# Shaping a nanobody against a phasin domain-containing protein

The target is a phasin domain-containing protein from the Sinorhizobium/Ensifer group.

Target sequence: MCEAWQRSLIEEDELVKKAATTIPRLLDHPGITLDQLSRLHLNIDECVERMDVLIETLAANGVDRSWVEMATTIRNSWETLAEDAAKKGLVVSAASDATVRDDTMRNVMGATSPLPKTPA

Starting nanobody, numbered sequentially along the chain: QVQLQESGGGLVQAGGSLRLSCAASGSIFSILQMGWYRQAPGKQRELVAAIYRRGTIFYANSVKGRFTISRDNAANTVYLQMNSLKPEDTAVYYCNVIARLGTGETREYWGQGTQVTVSS

Backbone model:
Amino acid sequence: MCEAWQRSLIEEDELVKKAATTIPRLLDHPGITLDQLSRLHLNIDECVERMDVLIETLAANGVDRSWVEMATTIRNSWETLAEDAAKKGLVVSAASDATVRDDTMRNVMGATSPLPKTPA
Amino acid sequence: QVQLQESGGGLVQAGGSLRLSCAASGSIFSILQMGWYRQAPGKQRELVAAIYRRGTIFYANSVKGRFTISRDNAANTVYLQMNSLKPEDTAVYYCNVIARLGTGETREYWGQGTQVTVSS
């Protein structure tokens, strides 16, 4: 039976692999707005931080190096995605004719919320 | 609980400058993102500028080169320096903060809004 942290790491690996195929498509979508990109970038940054915490925890518990290396690979994949999103932010236009669907944003980031919260 | 205190709006002639401030206070573990949105009458709210904990900055195309977002991390305060103001910048400006609370929760907060009016 896997330890809880082993199960978490396997789930993180599955998440980043899915994100690595879907986030680039989102970044290239002609309808992405600056607000959507801003929210996507926040979520990617949170994934980097979550992996940093996990790596620190694994190192503190003296787990086999292969698990720490797996976590580091996952973290670096999120960092690359964060850099890609930041780079896209330099060129996103203010056009608002088409937007990425909320279900697509939620599905990629694992969030359950349909939209970012905004004042009425 | 987190409170936002906005200041710095008002009436200014075209070509003028204003500086908006927004201070976050309360039970905050870390601030993940601070930013400014604006809403003109009859228009959708739009992201003007955002700054992230890891240093990324986004600007709307309509404000690039004229507006500068910055923050003071010790004071949990975000600023928007608005130069070369145009009548089309007339809007209510809202501070937006996304923070991790001491409870571990991540929450989004909005200021009450401050009116910026640019006369020709």
């Amino acid at each position: 039976m896997c330890e809880a942290w082993q199960r978490s790491l396997i789930e993180e690996d599955e998440l980043v692999k899915k994100a690595a195929t879907t986030i680039p498509r989102l970044l290239d979508h002609p309808g992405i707005t600056l607000d959507q990109l801003s929210r996507l970038h926040l979520n990617i940054d949170e994934c980097v931080e979550r992996m940093d915490v996990l790596i620190e925890t694994l190192a503190a518990n003296g787990v086999d190096r292969s698990w720490v290396e797996m976590a580091t690979t996952i973290r670096n994949s999120w960092e690359t995605l964060a850099e890609d999103a930041a780079k896209k932010g330099l060129v996103v236009s203010a056009a608002s004719d088409a937007t990425v669907r909320d279900d697509t944003m939620r599905n990629v980031m694992g969030a359950t919320s349909p939209l970012p919260k905004t004042p009425a | 609980q987190v409170q936002l205190q906005e200041s710095g709006g008002g009436l200014v002639q075209a070509g003028g400058s204003l500086r908006l401030s927004c201070a976050a206070s309360g039970s905050i573990f870390s601030i993940l993102q601070m930013g400014w949105y604006r809403q003109a009458p009859g228009k959708q709210r739009e992201l003007v500028a955002a700054i992230y904990r890891r240093g990324t900055i986004f600007y709307a195309n309509s404000v690039k080169g004229r507006f500068t977002i910055s923050r003071d991390n010790a004071a949990n305060t975000v600023y928007l320096q608005m130069n070369s103001l145009k009548p089309e910048d007339t809007a209510v400006y809202y501070c937006n903060v996304i923070a991790r609370l001491g409870t571990g929760e991540t929450r989004e907060y909005w200021g009450q809004g401050t009116q910026v009016t640019v006369s020709s």

All structures and binding outcomes here are computed predictions, with no affinity measurements behind them.

## CDR2 and CDR3 along the target's helices

Round 1 combines T56L in CDR2 with I98F/R100W in CDR3, and is predicted to weaken binding greatly. In the starting design, T56 hydrogen-bonds to target H41, I98 rests on target L42, and R100 forms salt bridges with target E46 and E49. The variant has no reliable modelled pose. Lost polar partners and added bulk are both plausible causes, and the starting design stays.

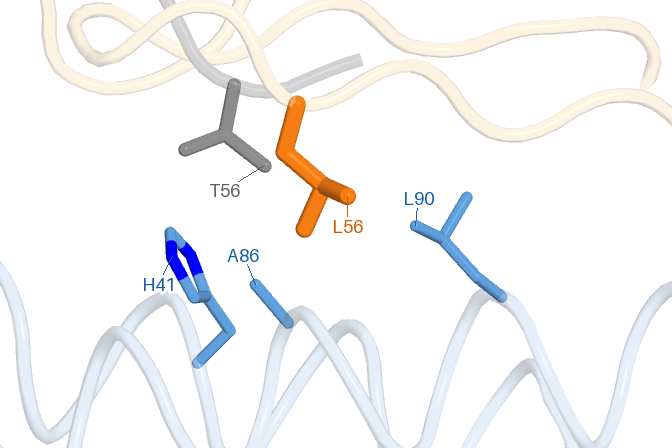
T56L near target H41, A86 and L90, with the old side chain gray, the new one orange and target residues blue. Only one of the repeated predictions is pictured each time, with dashes for its possible hydrogen bonds; the description keeps to bonds found in a majority of the models.

Round 2 tries R53G/R54Y/F58Y, all in CDR2, and gives a far poorer predicted binder. The arginines had paired with target acids, R53 with E49 and R54 with D45 and E79, while F58 lay against target L34, L37, S38, H41, A86 and G89. Again the binder cannot be placed with confidence. Stripping positive charge from an acidic site may be costly, as may adding a hydroxyl to a largely nonpolar one.

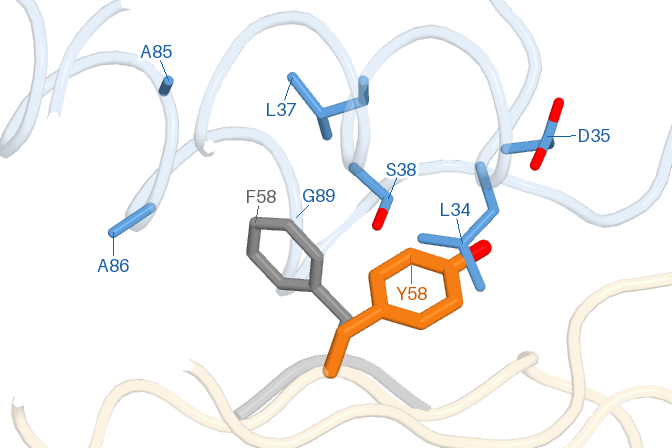
F58Y, laid onto the earlier design's pose, among target L34, L37, S38 and A86.

Round 3 makes R53K alone, and predicted binding is about the same. Lysine preserves the salt bridge to target E49 and packs against it, although binder R100 loses its own bridge to that residue. Either positive side chain appears to serve, and arginine is retained.

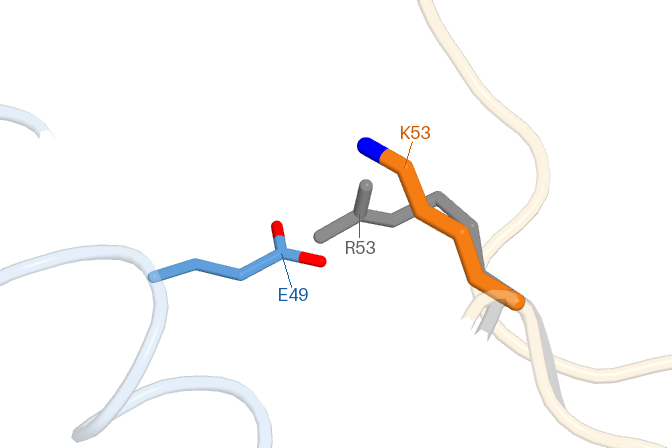
R53K beside target E49.

Round 4 places T106I in CDR3 and is computed to be neutral. Both side chains only graze target E46, so the more hydrophobic one has little to bury. R100 again loses its bridge to target E49, and the starting design remains the best so far.

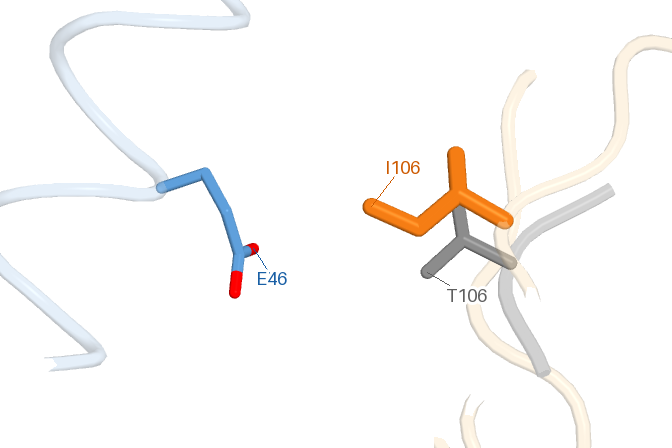
T106I near target E46.

Round 5 introduces Y52H in CDR2 and is predicted to strengthen binding greatly. Tyrosine packed against target S38, H41 and L42 and hydrogen-bonded to the side chain and backbone of S38. Histidine keeps the packing and the side-chain bond, trading the backbone bond for one to target H41. Binder Q33 also gains a hydrogen bond to target S38 and contact with L42. The smaller ring, whose nitrogens can donate and accept hydrogen bonds, probably fits this polar spot better. Y52H is carried forward.

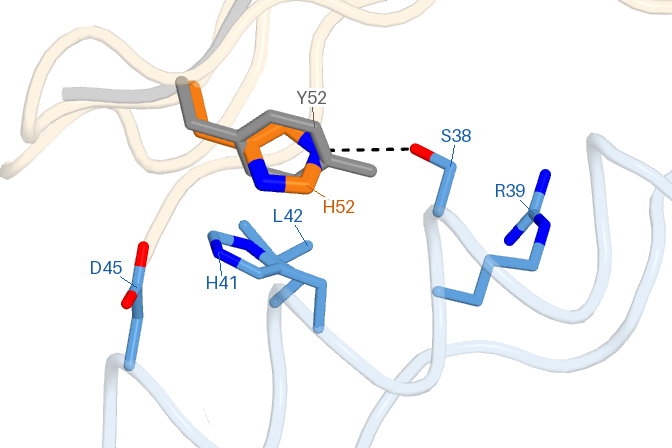
Y52H among target S38, R39, H41, L42 and D45.

## CDR1 and the patch under position 58

Round 6 tests L32I/F58L/I98L, one substitution in each CDR, and is computed to be strongly unfavorable. L32 had packed on target L42 and E46, whereas isoleucine only skims L42 and D45. Leucine at 58 reaches just S38 and G89 of the target patch that phenylalanine covered, while L98 still meets target L42. Binder H52 also loses its hydrogen bonds to target S38 and H41. Even conservative hydrophobic swaps, taken together, seem able to unseat the interface.

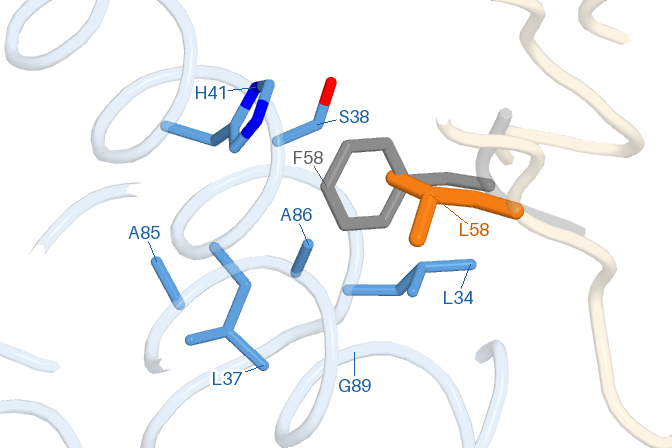
F58L facing target L34, L37, S38, H41, A85, A86 and G89.

With L32F/F58I/R107N, again spanning the three CDRs, round 7 yields a much poorer predicted binder. Binder R107 had only brushed target P116, so the altered packing residues at 32 and 58 are the likelier causes. With no dependable pose to inspect, that remains a guess.

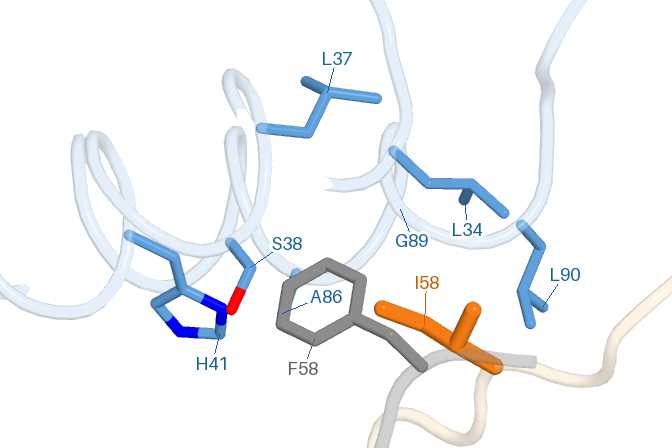
F58I near target L34, L37, S38, H41, A86, G89 and L90.

Round 8 joins L32K/Q33G in CDR1 to Y59S in CDR2, and the result is a better predicted binder. Lysine replaces leucine's packing with salt bridges to target E46 and E49. Glycine gives up Q33's hydrogen bond to target S38 and most of its contact with L42, and position 59 stays at the fringe of target L34. Binder R53 exchanges a bridge to target E46 for one to D45 and also bonds to the D45 backbone. Charge matching by K32 is an appealing explanation, but no variant isolates it. All three substitutions enter the best design so far.

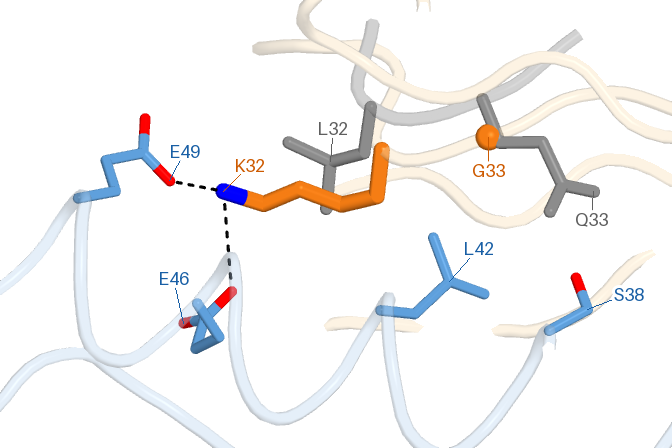
L32K and Q33G beside target S38, L42, E46 and E49.

Round 9 tests F58I by itself, which is predicted to weaken binding. Isoleucine still touches target L34, S38 and H41 but loses L37, A85, A86 and G89. The salt bridges from binder K32 to target E49 and from binder R53 to target D45 also go. A short, branched side chain apparently cannot span the helical surface as a flat ring does, so F58 stays.

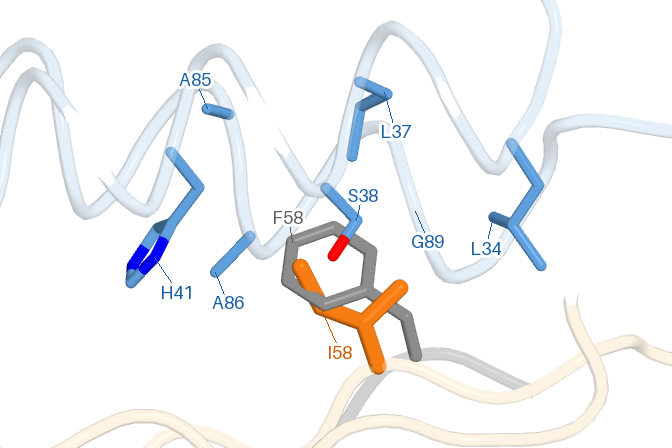
F58I against the target patch of L34, L37, S38, H41, A85, A86 and G89.

## Position 104 and the CDR2 contacts

Round 10 puts G104V in CDR3 and leaves predicted binding essentially unchanged. Neither glycine nor valine makes lasting contact with the target. Binder I98 picks up packing on target L42 without evident benefit, and the substitution is set aside.

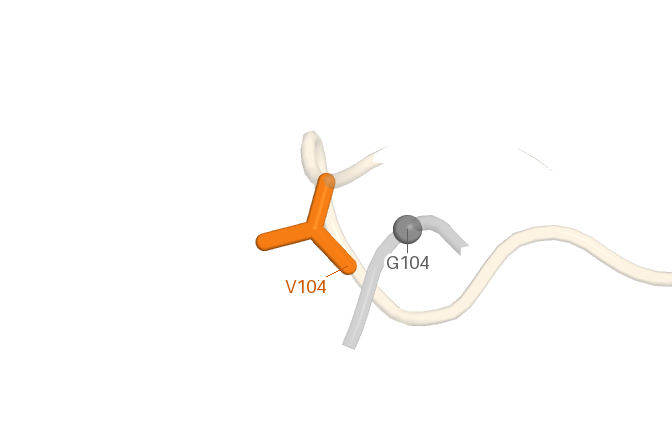
G104V, with no target residue close enough to be drawn.

In round 11, A50V in CDR2 is computed to make little difference. Valine, like alanine, only just reaches target S38, so its extra methyl groups appear tolerated but unused. Alanine is kept.

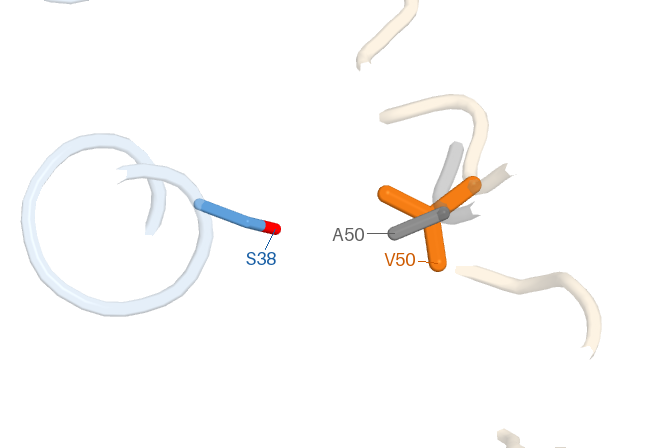
A50V near target S38.

Round 12 tries G104R and gives a comparable predicted binder. Arginine finds no steady partner on the target. Positive charge presumably needs an acid within reach to be useful, and the best design so far is unchanged.

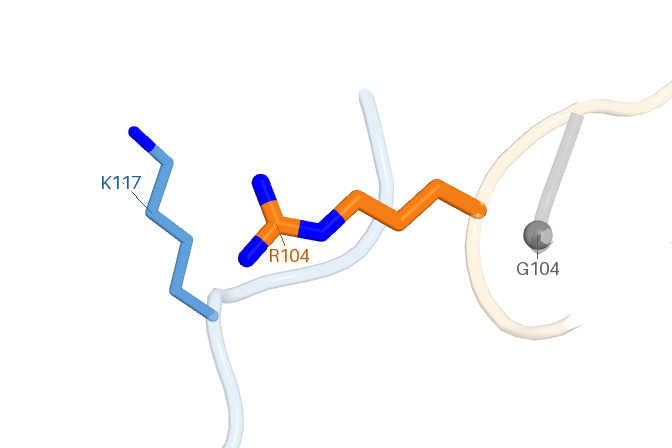
G104R with target K117.

Round 13 combines R53M/F58L/G104I and is computed to be unfavorable. Methionine preserves R53's packing on target D45 and E49, but loses the salt bridge and backbone hydrogen bond to D45. L58 holds on to only target S38, and I104 stays out of contact. The two CDR2 losses are the probable causes, though their shares cannot be separated.

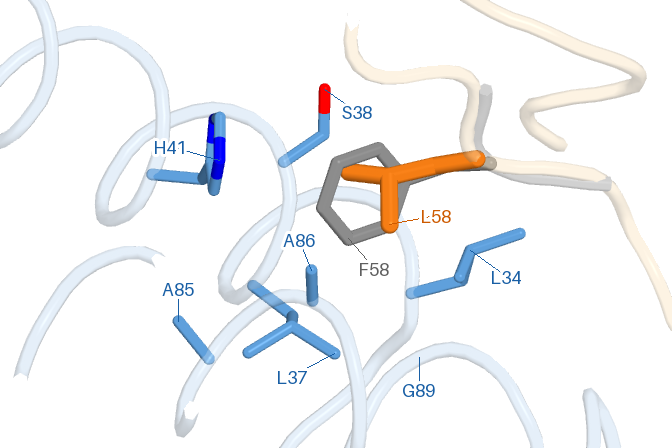
F58L near target L34, L37, S38, H41, A85, A86 and G89.

In round 14, G104L has no appreciable effect on predicted binding and is not adopted. Leucine also fails to engage the target, and a new contact between binder W110 and target P119 brings no clear gain. Position 104 seems indifferent to both size and charge.

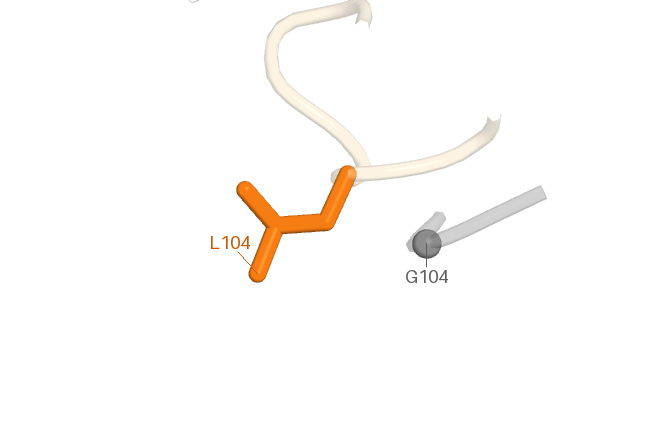
G104L, with no target residue near enough to show.

Round 15 brings together F58L in CDR2 and N96L/G104S in CDR3, making a poorer predicted binder. L58 again touches only target S38. Position 96 barely reaches target R39 before or after, and S104 has no steady contact. Elsewhere, binder Y37 loses its hydrogen bond to target R39, and binder R53 its polar links to target D45. The missing ring at 58 is the leading suspect, although N96L may contribute.

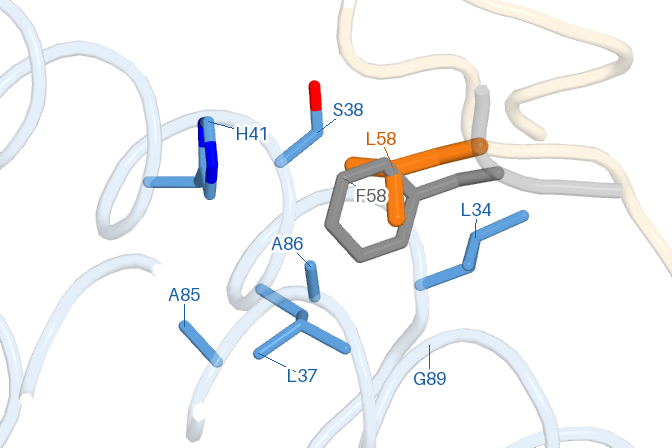
F58L beside target S38 and its neighbors L34, L37, H41 and A86.

## Positions 33, 53 and 58

Round 16 makes G33R in CDR1 and R53S/T56P in CDR2, and is predicted to weaken binding. R33 gains a salt bridge to target D35, a hydrogen bond to S38 and packing on L42, but sits near the like charge of target R39. S53 loses arginine's hold on target D45 and E49. P56 keeps threonine's packing on target H41 and adds A86. The new contacts may be outweighed by repulsion, the loss at 53 or proline's rigid backbone.

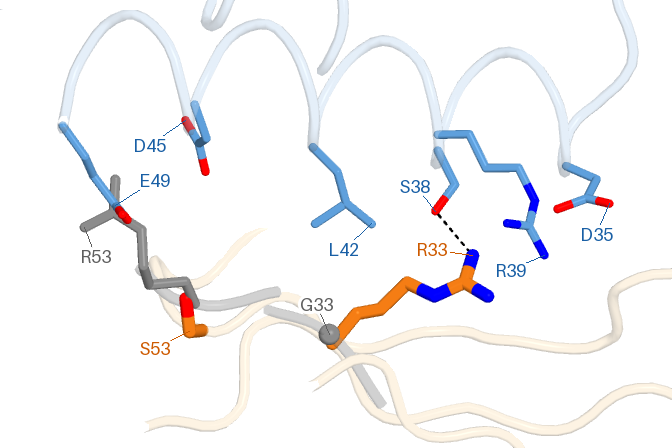
G33R and R53S near target D35, S38, R39, L42, D45 and E49.

Round 17 tests F58D alone and is computed to be highly unfavorable. Aspartate hydrogen-bonds to target S38 and H41 but abandons the ring's packing on L34, L37, A85, A86 and G89. Binder H52, R53 and K64 lose polar links to target H41, D45 and the L90 backbone, respectively. New hydrogen bonds seem poor compensation for putting a charge on a mostly nonpolar patch.

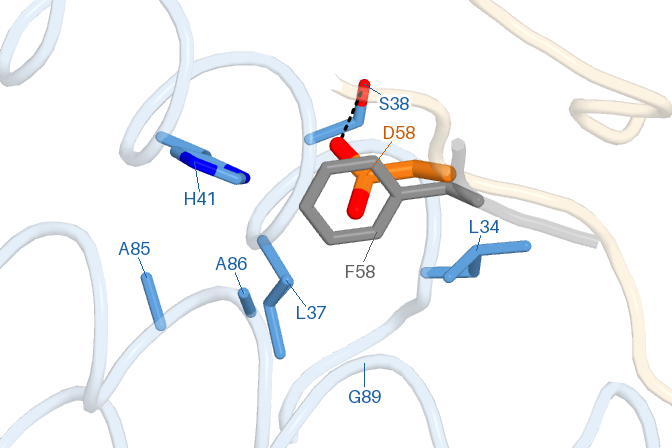
F58D among target L34, L37, S38, H41, A85, A86 and G89.

Round 18 applies G33P/R53P/R100N, one in each CDR, and gives a poorer predicted binder. P33 packs on target L42 more fully than glycine did, but P53 loses target D45 and E49, and N100 cannot maintain arginine's salt bridge to target E46. Removing two positive charges from this acidic face is a likely cause, and the prolines may also strain their loops.

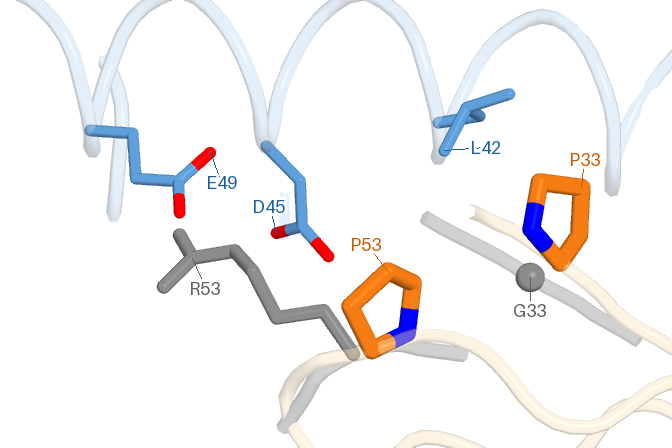
R53P and G33P near target L42, D45 and E49.

## What this target asks of a binder

The best design overall comes from round 8. It carries L32K/Q33G/Y52H/Y59S and is a far better predicted binder than the start, with a confidently modelled interface.

Final sequence: QVQLQESGGGLVQAGGSLRLSCAASGSIFSIKGMGWYRQAPGKQRELVAAIHRRGTIFSANSVKGRFTISRDNAANTVYLQMNSLKPEDTAVYYCNVIARLGTGETREYWGQGTQVTVSS

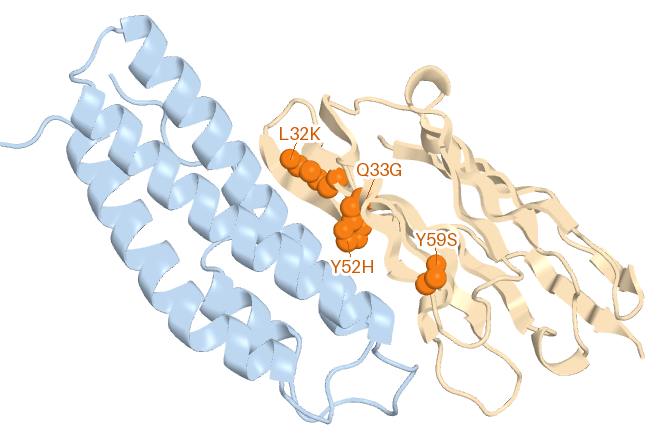
The final complex, with the target pale blue, the binder pale orange and the side chains that differ from the start as orange spheres.

The predictions favor phenylalanine at binder position 58, spread over the target patch from L34 and L37 to A86 and G89. Nearby, they favor histidine over tyrosine at 52, hydrogen-bonding to target S38 and H41 and packing on L42. This is the clearest gain from a single substitution.

They also favor positive side chains facing the target's acids: K32 toward E46 and E49, R53 toward D45, R54 toward D45 and E79, and R100 toward E46. Lysine can stand in at 53 in the starting design, but the evidence for needing these charges comes from combined substitutions.

Binder Y37, L47, K64 and E108 complete the interface, meeting target D35 and R39, L34 and D35, the L90 backbone, and R39, respectively. They are never varied, so their preferences remain open.

On these predictions, avoid aliphatic or acidic residues at 58, and be wary of removing the positive charges. The substitutions tried at 50, 104 and 106, which make little or no contact with the target, offer no computed gain.